# Helical minibinder mutations at the surface of a clan AA aspartic protease

The target was a clan AA aspartic protease from Bacteroidota.

Target sequence: MTETIPFELHRIESNNYHSLIQGKINGQPVVLILDTGASSTVIDQSVAIGTPIEPDEDHEVFAAGVNAKRIDVKQIELPSLQLGDVVFNNIIVFSTDLRSLSELYLEMTGIEIHGLLGCDFMVDNNATVDFSTGTIKLNRIHE

Starting binder sequence: VSREIVARVVRSLMRLLERLMALFLRRKAEDGSEERQEELKELINKFKGLYEKLKASLIAVSKQ

All structures and binding effects here were computed, and only experiments could confirm them.

## Where the two helices meet the target

The first variant put leucine in place of the binder's Val9 and phenylalanine in place of Lys46, and predicted recognition of the target was poorer than at the start. Leu9 kept valine's contacts with target Val42 and Val73 and added Phe94, while Phe46 stayed on target Leu104 and added Ser100. However, binder Ser57 and Val61 came away from target Arg70, so the extra bulk may have disturbed the fit elsewhere.

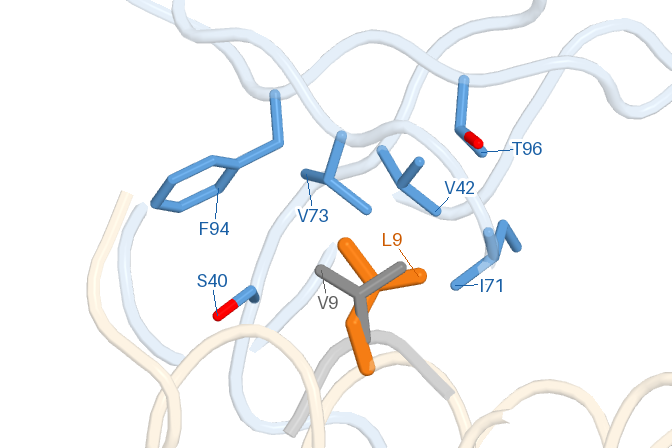
Leucine (orange) in place of binder Val9 (gray), with target residues including Val42, Val73 and Phe94 in blue. The close-ups each come from a single predicted structure, whose polar contacts are dashed; only those that persist from model to model count as bonds in the text.

With arginine in place of Leu43 and phenylalanine in place of Ser57, modelled binding was worse. Arg43 turned a packing contact with target Glu107 into a salt bridge. Phe57 lay against target Arg70 and Ile71, but serine's hydrogen bond to the Ile71 backbone was gone. That was a plausible cost, as a phenyl ring has no polar group to replace the hydroxyl.

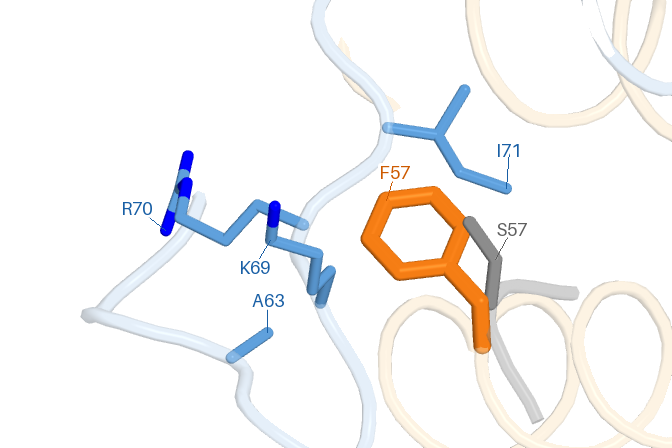
Phenylalanine in place of binder Ser57, with target Lys69, Arg70 and Ile71.

Basically, glutamate in place of Arg15 and glutamine in place of Val61 pushed predicted binding downward. Arg15 had hydrogen-bonded to the backbone of target Gly37, whereas glutamate, which cannot act as a donor when charged, only grazed it. Gln61 also loosened valine's contact with target Arg70. The starting sequence remained the working design.

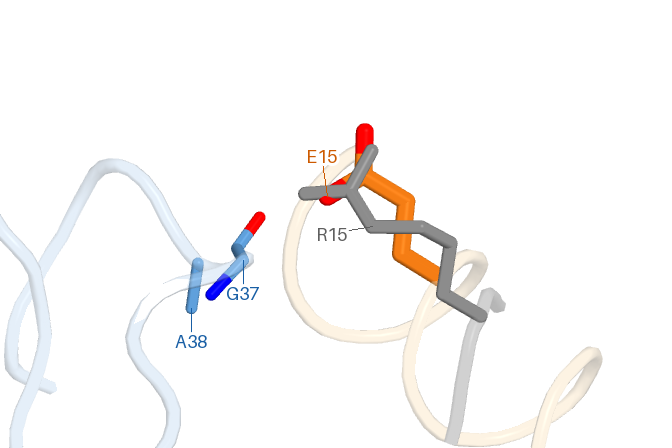
Glutamate in place of binder Arg15, with target Gly37 and Ala38.

In the variant with threonine in place of Ile5 and valine in place of Leu43, computed recognition was about equal to that of the working design. Thr5 still rested on target Phe94, while the shorter Val43 largely withdrew from target Glu107. Both positions seemed tolerant of a smaller residue, but neither mutation was kept.

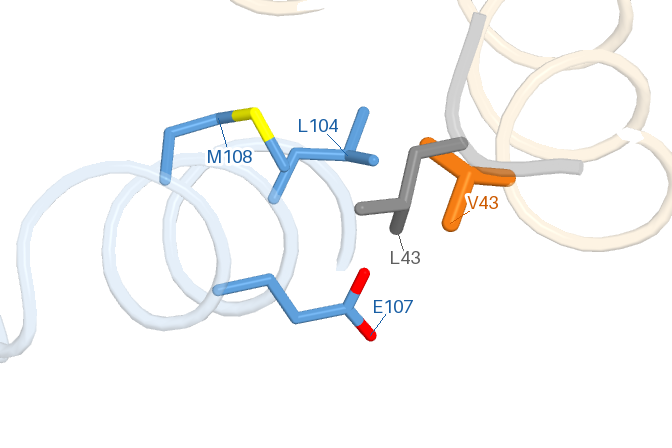
Valine in place of binder Leu43, with target Leu104, Glu107 and Met108.

With isoleucine in place of Val9 and tyrosine in place of Lys53, predicted binding was better. Ile9 kept target Val42 and exchanged Val73 for Ser40 and Phe94. Where lysine had hardly reached target Lys69, Tyr53 lay against Arg70 and Ile71 and hydrogen-bonded to the Ile71 backbone. Either mutation could have supplied the gain, although the earlier leucine variant showed that reaching Phe94 did not guarantee one. This became the working design.

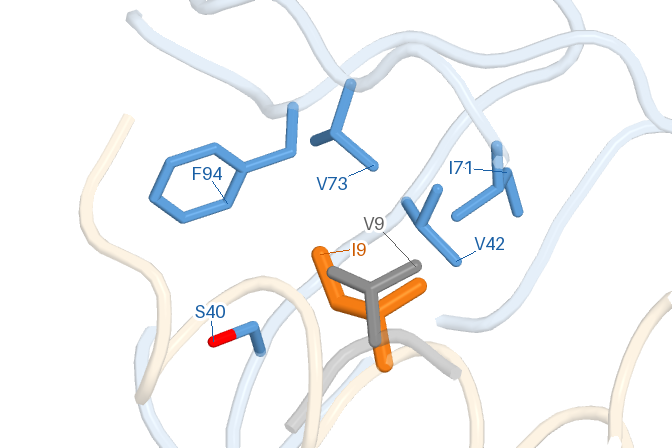
Isoleucine in place of binder Val9, with target Ser40, Val42, Val73 and Phe94.

## Around the target's His18, Glu107 and Met108

Methionine in place of Leu20 and glutamate in place of Arg27 pushed modelled binding downward. Met20 retained target Tyr105 and Met108 but lost Leu104. Arg27 had both leaned on target Met108 and hydrogen-bonded to its backbone, whereas Glu27 found no lasting partner. As at position 15, losing an arginine's backbone bond was a reasonable suspect, though it was not tested alone.

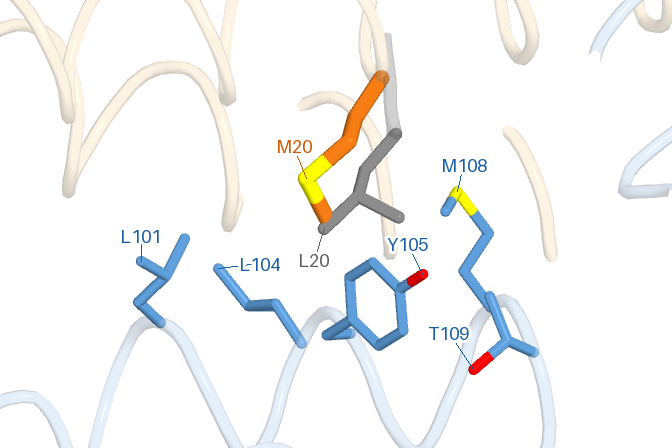
Methionine in place of binder Leu20, with target Leu104, Tyr105 and Met108.

In the variant with aspartate in place of Arg19 and valine in place of Phe24, predicted recognition was improved over the working design. Arg19 had by then only skimmed target Glu13, Asn16 and His18. Asp19 hydrogen-bonded to His18, a sensible pairing of a short acceptor with a ring able to donate. Val24 preserved phenylalanine's contact with target Met108, which binder Leu43 now reached too. The new bond, the reduced bulk or both may have helped, and both mutations were carried forward.

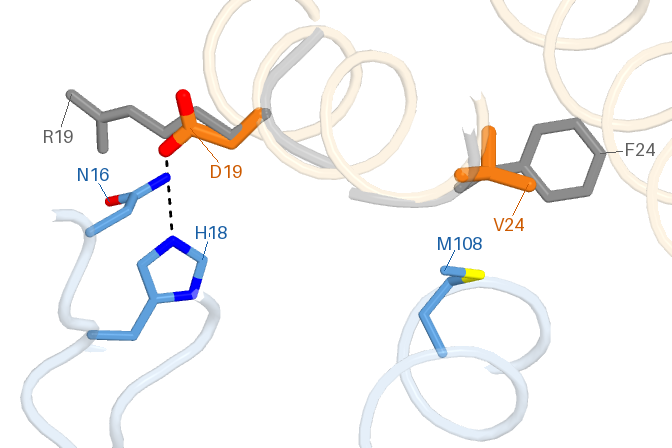
Aspartate in place of binder Arg19 and valine in place of Phe24, with target Asn16, His18 and Met108.

With arginine in place of Glu39 and glutamate in place of Ala56, computed binding was essentially unaffected. Neither original residue had a stable target contact. Arg39 formed a salt bridge with target Glu107, and Glu56 just brushed target Lys69. Water competes well for charged groups, which may explain why the bridge brought no net benefit. The pair was not adopted.

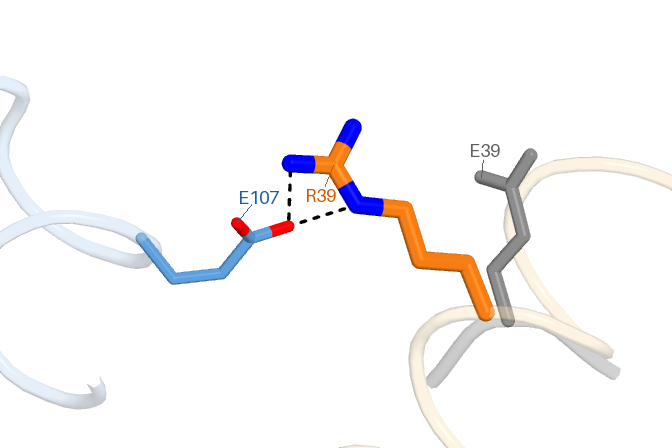
Arginine in place of binder Glu39, with target Glu107.

## The target's Arg70 loop and Leu104 helix

Basically, methionine in place of Leu23 and glutamine in place of Ser57 moved predicted binding nowhere. Met23 covered target Ile12 and Met108 as leucine had. Gln57 kept serine's hydrogen bond to the target's Ile71 backbone and added one to that of Lys69. Binder Tyr53 stopped packing against Ile71, however, perhaps offsetting the addition.

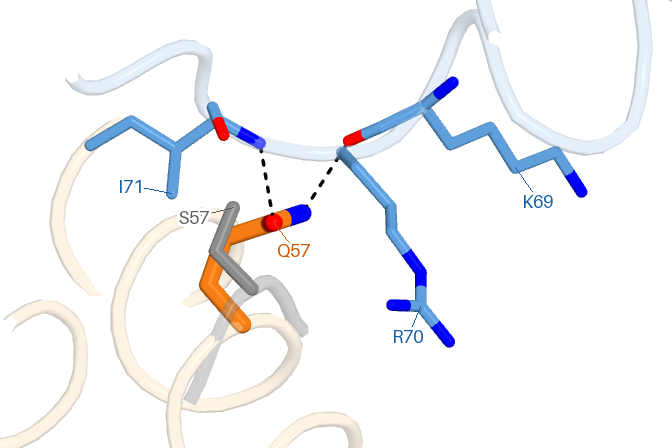
Glutamine in place of binder Ser57, with target Lys69, Arg70 and Ile71.

In the variant with alanine in place of Ser12 and arginine in place of Lys46, modelled recognition roughly matched the working design. Ala12 settled against target Ala38, which serine had only grazed. Arg46 reproduced both of lysine's roles, lying along target Leu104 and pairing with Glu107, as suited another long, positive side chain.

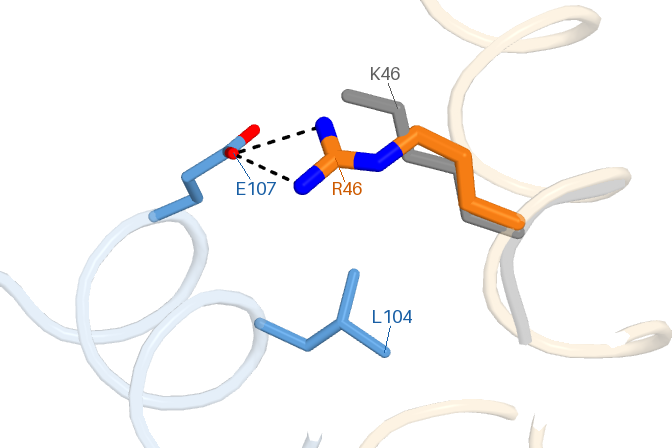
Arginine in place of binder Lys46, with target Leu104 and Glu107.

With isoleucine in place of Val24 and glutamate in place of Lys41, expected binding was about the same. Ile24 met target Met108 just as valine had, and position 41 had no persistent target contact with either charge. Nearby packing shifted without apparent cost: binder Leu20 gained target Leu104 as binder Phe47 and Leu50 lost it.

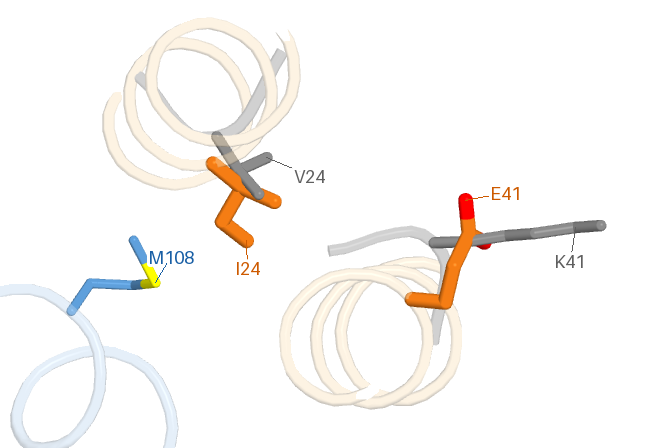
Isoleucine in place of binder Val24 and glutamate in place of Lys41, with target Met108.

Glutamine in place of Arg8 and serine in place of Ala60 left predicted binding about where it was. Position 8 was only marginally in touch with target Ser39 before and after, and Ser60 relaxed alanine's contact with target Arg70. Both sites appeared peripheral, and the working design stayed unchanged.

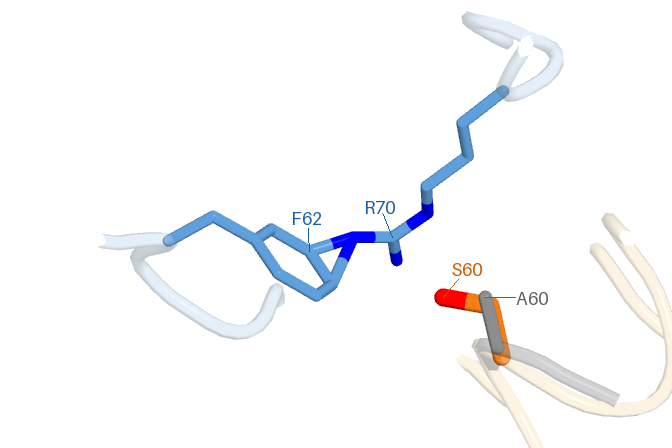
Serine in place of binder Ala60, with target Phe62 and Arg70.

In the variant with aspartate in place of Val6 and glutamine in place of Tyr53, computed recognition was poorer. Asp6 stayed on target Val73 and gained a salt bridge with Arg70, but that arginine also came close to the binder's like-charged Arg3. Gln53 lost tyrosine's contacts with target Lys69 and Ile71, including the backbone hydrogen bond. The cost could have come from those losses, the repulsion, or a carboxylate pressed against nonpolar Val73.

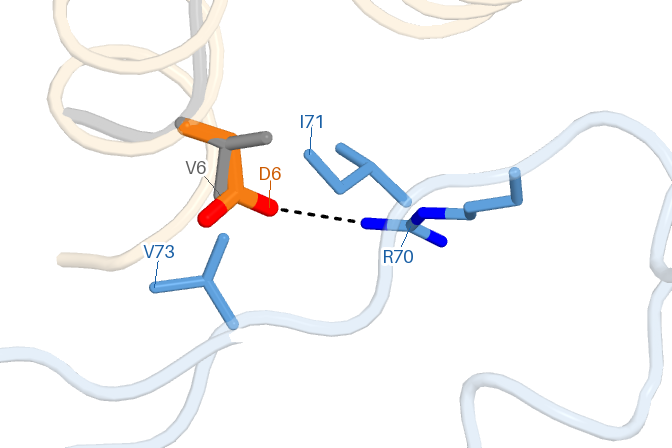
Aspartate in place of binder Val6, with target Arg70, Ile71 and Val73.

With glutamine in place of Leu43 and isoleucine in place of Leu50, predicted binding was practically unaffected. Gln43 shifted from target Glu107 and Met108 to Leu104. Ile50 held on to target Ser100 and Leu104 but gave up Leu101. Binder Leu20 picked up target Leu104 and Met108, so this largely hydrophobic patch seemed able to absorb modest changes by repacking.

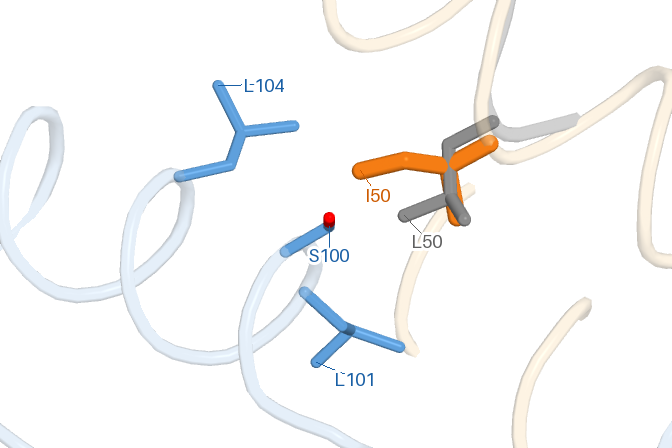
Isoleucine in place of binder Leu50, with target Ser100, Leu101 and Leu104.

Tyrosine in place of Val10 and threonine in place of Asp19 pushed modelled binding sharply downward. Tyr10 kept valine's contact with target Ile71 and hydrogen-bonded to its backbone, while binder Ser57 lost its own bond there. Thr19 gave up aspartate's hydrogen bond to target His18. Crowding by the large ring and loss of the histidine bond were both credible causes, and this variant could not separate them.

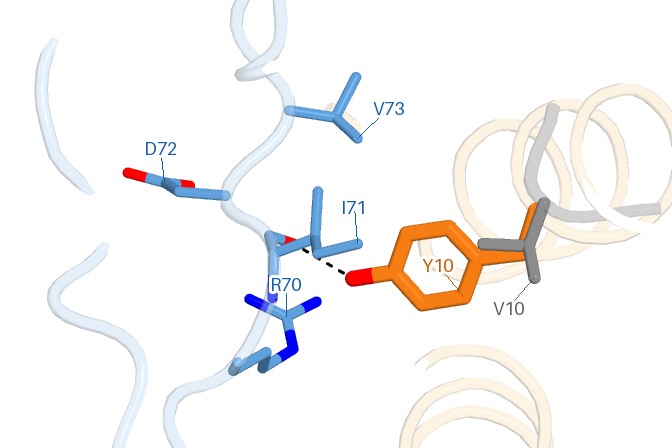
Tyrosine in place of binder Val10, with target Arg70, Ile71, Asp72 and Val73.

In the variant with valine in place of Lys46 and phenylalanine in place of Leu50, predicted recognition was poorer than in the working design. Val46 still touched target Leu104 but could not form the salt bridge with Glu107. Phe50 met the same target residues as leucine, yet binder Val10 lost target Ile71 and binder Leu13 lost target Leu101. The ring may have nudged the first helix away, and the missing charge may also have mattered.

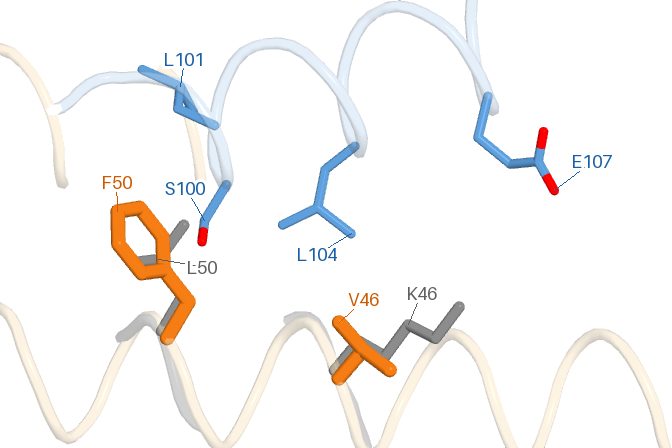
Phenylalanine in place of binder Leu50 and valine in place of Lys46, with target Ser100, Leu101, Leu104 and Glu107.

## Beside the target's Lys69 and Ile71

With alanine in place of Ser12 and phenylalanine in place of Tyr53, computed binding was essentially unchanged. Ala12 again rested on target Ala38. Phe53 lay across target Lys69, Arg70 and Ile71 without tyrosine's backbone hydrogen bond. Since Ala12 had already appeared in a neutral variant, the simplest reading was that the tyrosine hydroxyl was dispensable.

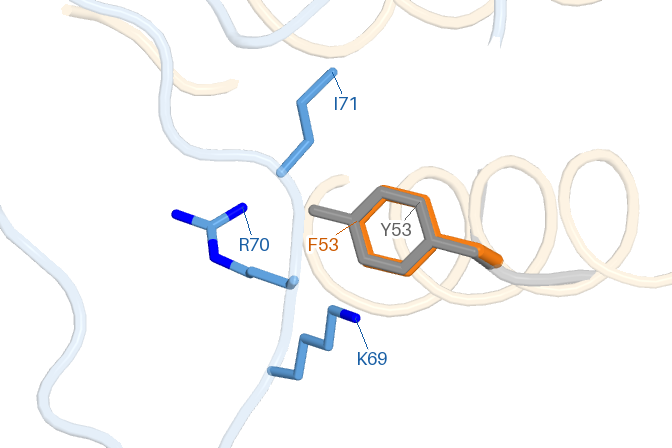
Phenylalanine in place of binder Tyr53, with target Lys69, Arg70 and Ile71.

Basically, asparagine in place of Arg8 and leucine in place of Tyr53 moved predicted binding neither up nor down. Asn8 sat more closely on target Ser39 than arginine had, while Leu53 lost target Ile71 and only brushed Lys69. The contacts did not readily explain why this cost so little. Unless Asn8 compensated, even the ring at position 53 was optional, which hinted that its earlier companions, Ile9 and Asp6, had mattered in their variants.

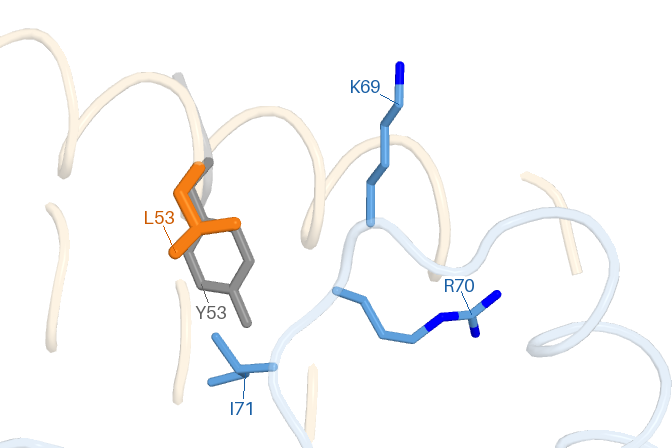
Leucine in place of binder Tyr53, with target Lys69, Arg70 and Ile71.

## The interface as a whole

The best design carried isoleucine in place of Val9, aspartate in place of Arg19, valine in place of Phe24 and tyrosine in place of Lys53. It was predicted to bind far better than the start, and its interface was modelled with confidence.

Final binder sequence: VSREIVARIVRSLMRLLEDLMALVLRRKAEDGSEERQEELKELINKFKGLYEYLKASLIAVSKQ

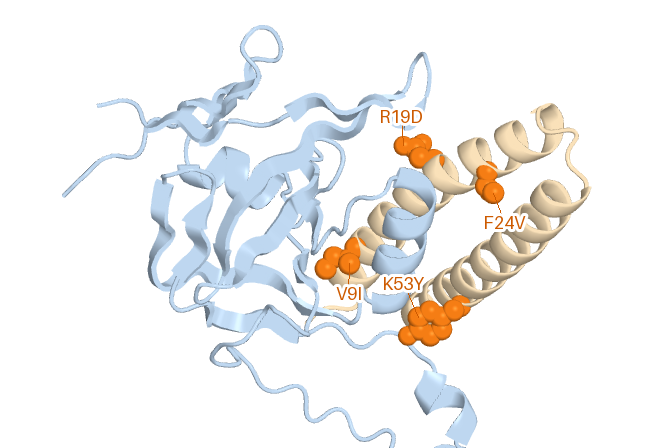
The whole final complex, with the target in pale blue, the binder in pale orange and the mutated side chains as orange spheres.

The predictions favored a binder with a mostly aliphatic face. Binder Ile5, Val6, Ile9 and Val10 covered target Val42, Ile71, Val73 and Phe94. Binder Leu13, Leu16, Leu17, Leu20, Leu23, Val24, Phe47 and Leu50 lined the target helix from Ser100 to Met108, though several of these were never varied. Position 53 accepted tyrosine, phenylalanine or leucine, and positions 8, 12 and 60 also had some freedom.

Around that face, the favored designs had specific polar partners: aspartate at 19 for target His18, arginines at 15 and 27 for the target backbone at Gly37 and Met108, lysine or arginine at 46 for target Glu107, and serine or glutamine at 57 for the target's Ile71 backbone.

The predictions argued against aromatic bulk at binder positions 10, 46, 50 and 57, acidic residues at 6, 15 and 27, and counting on an extra salt bridge to help. Because every variant changed two residues, each of these single-position preferences remained an inference.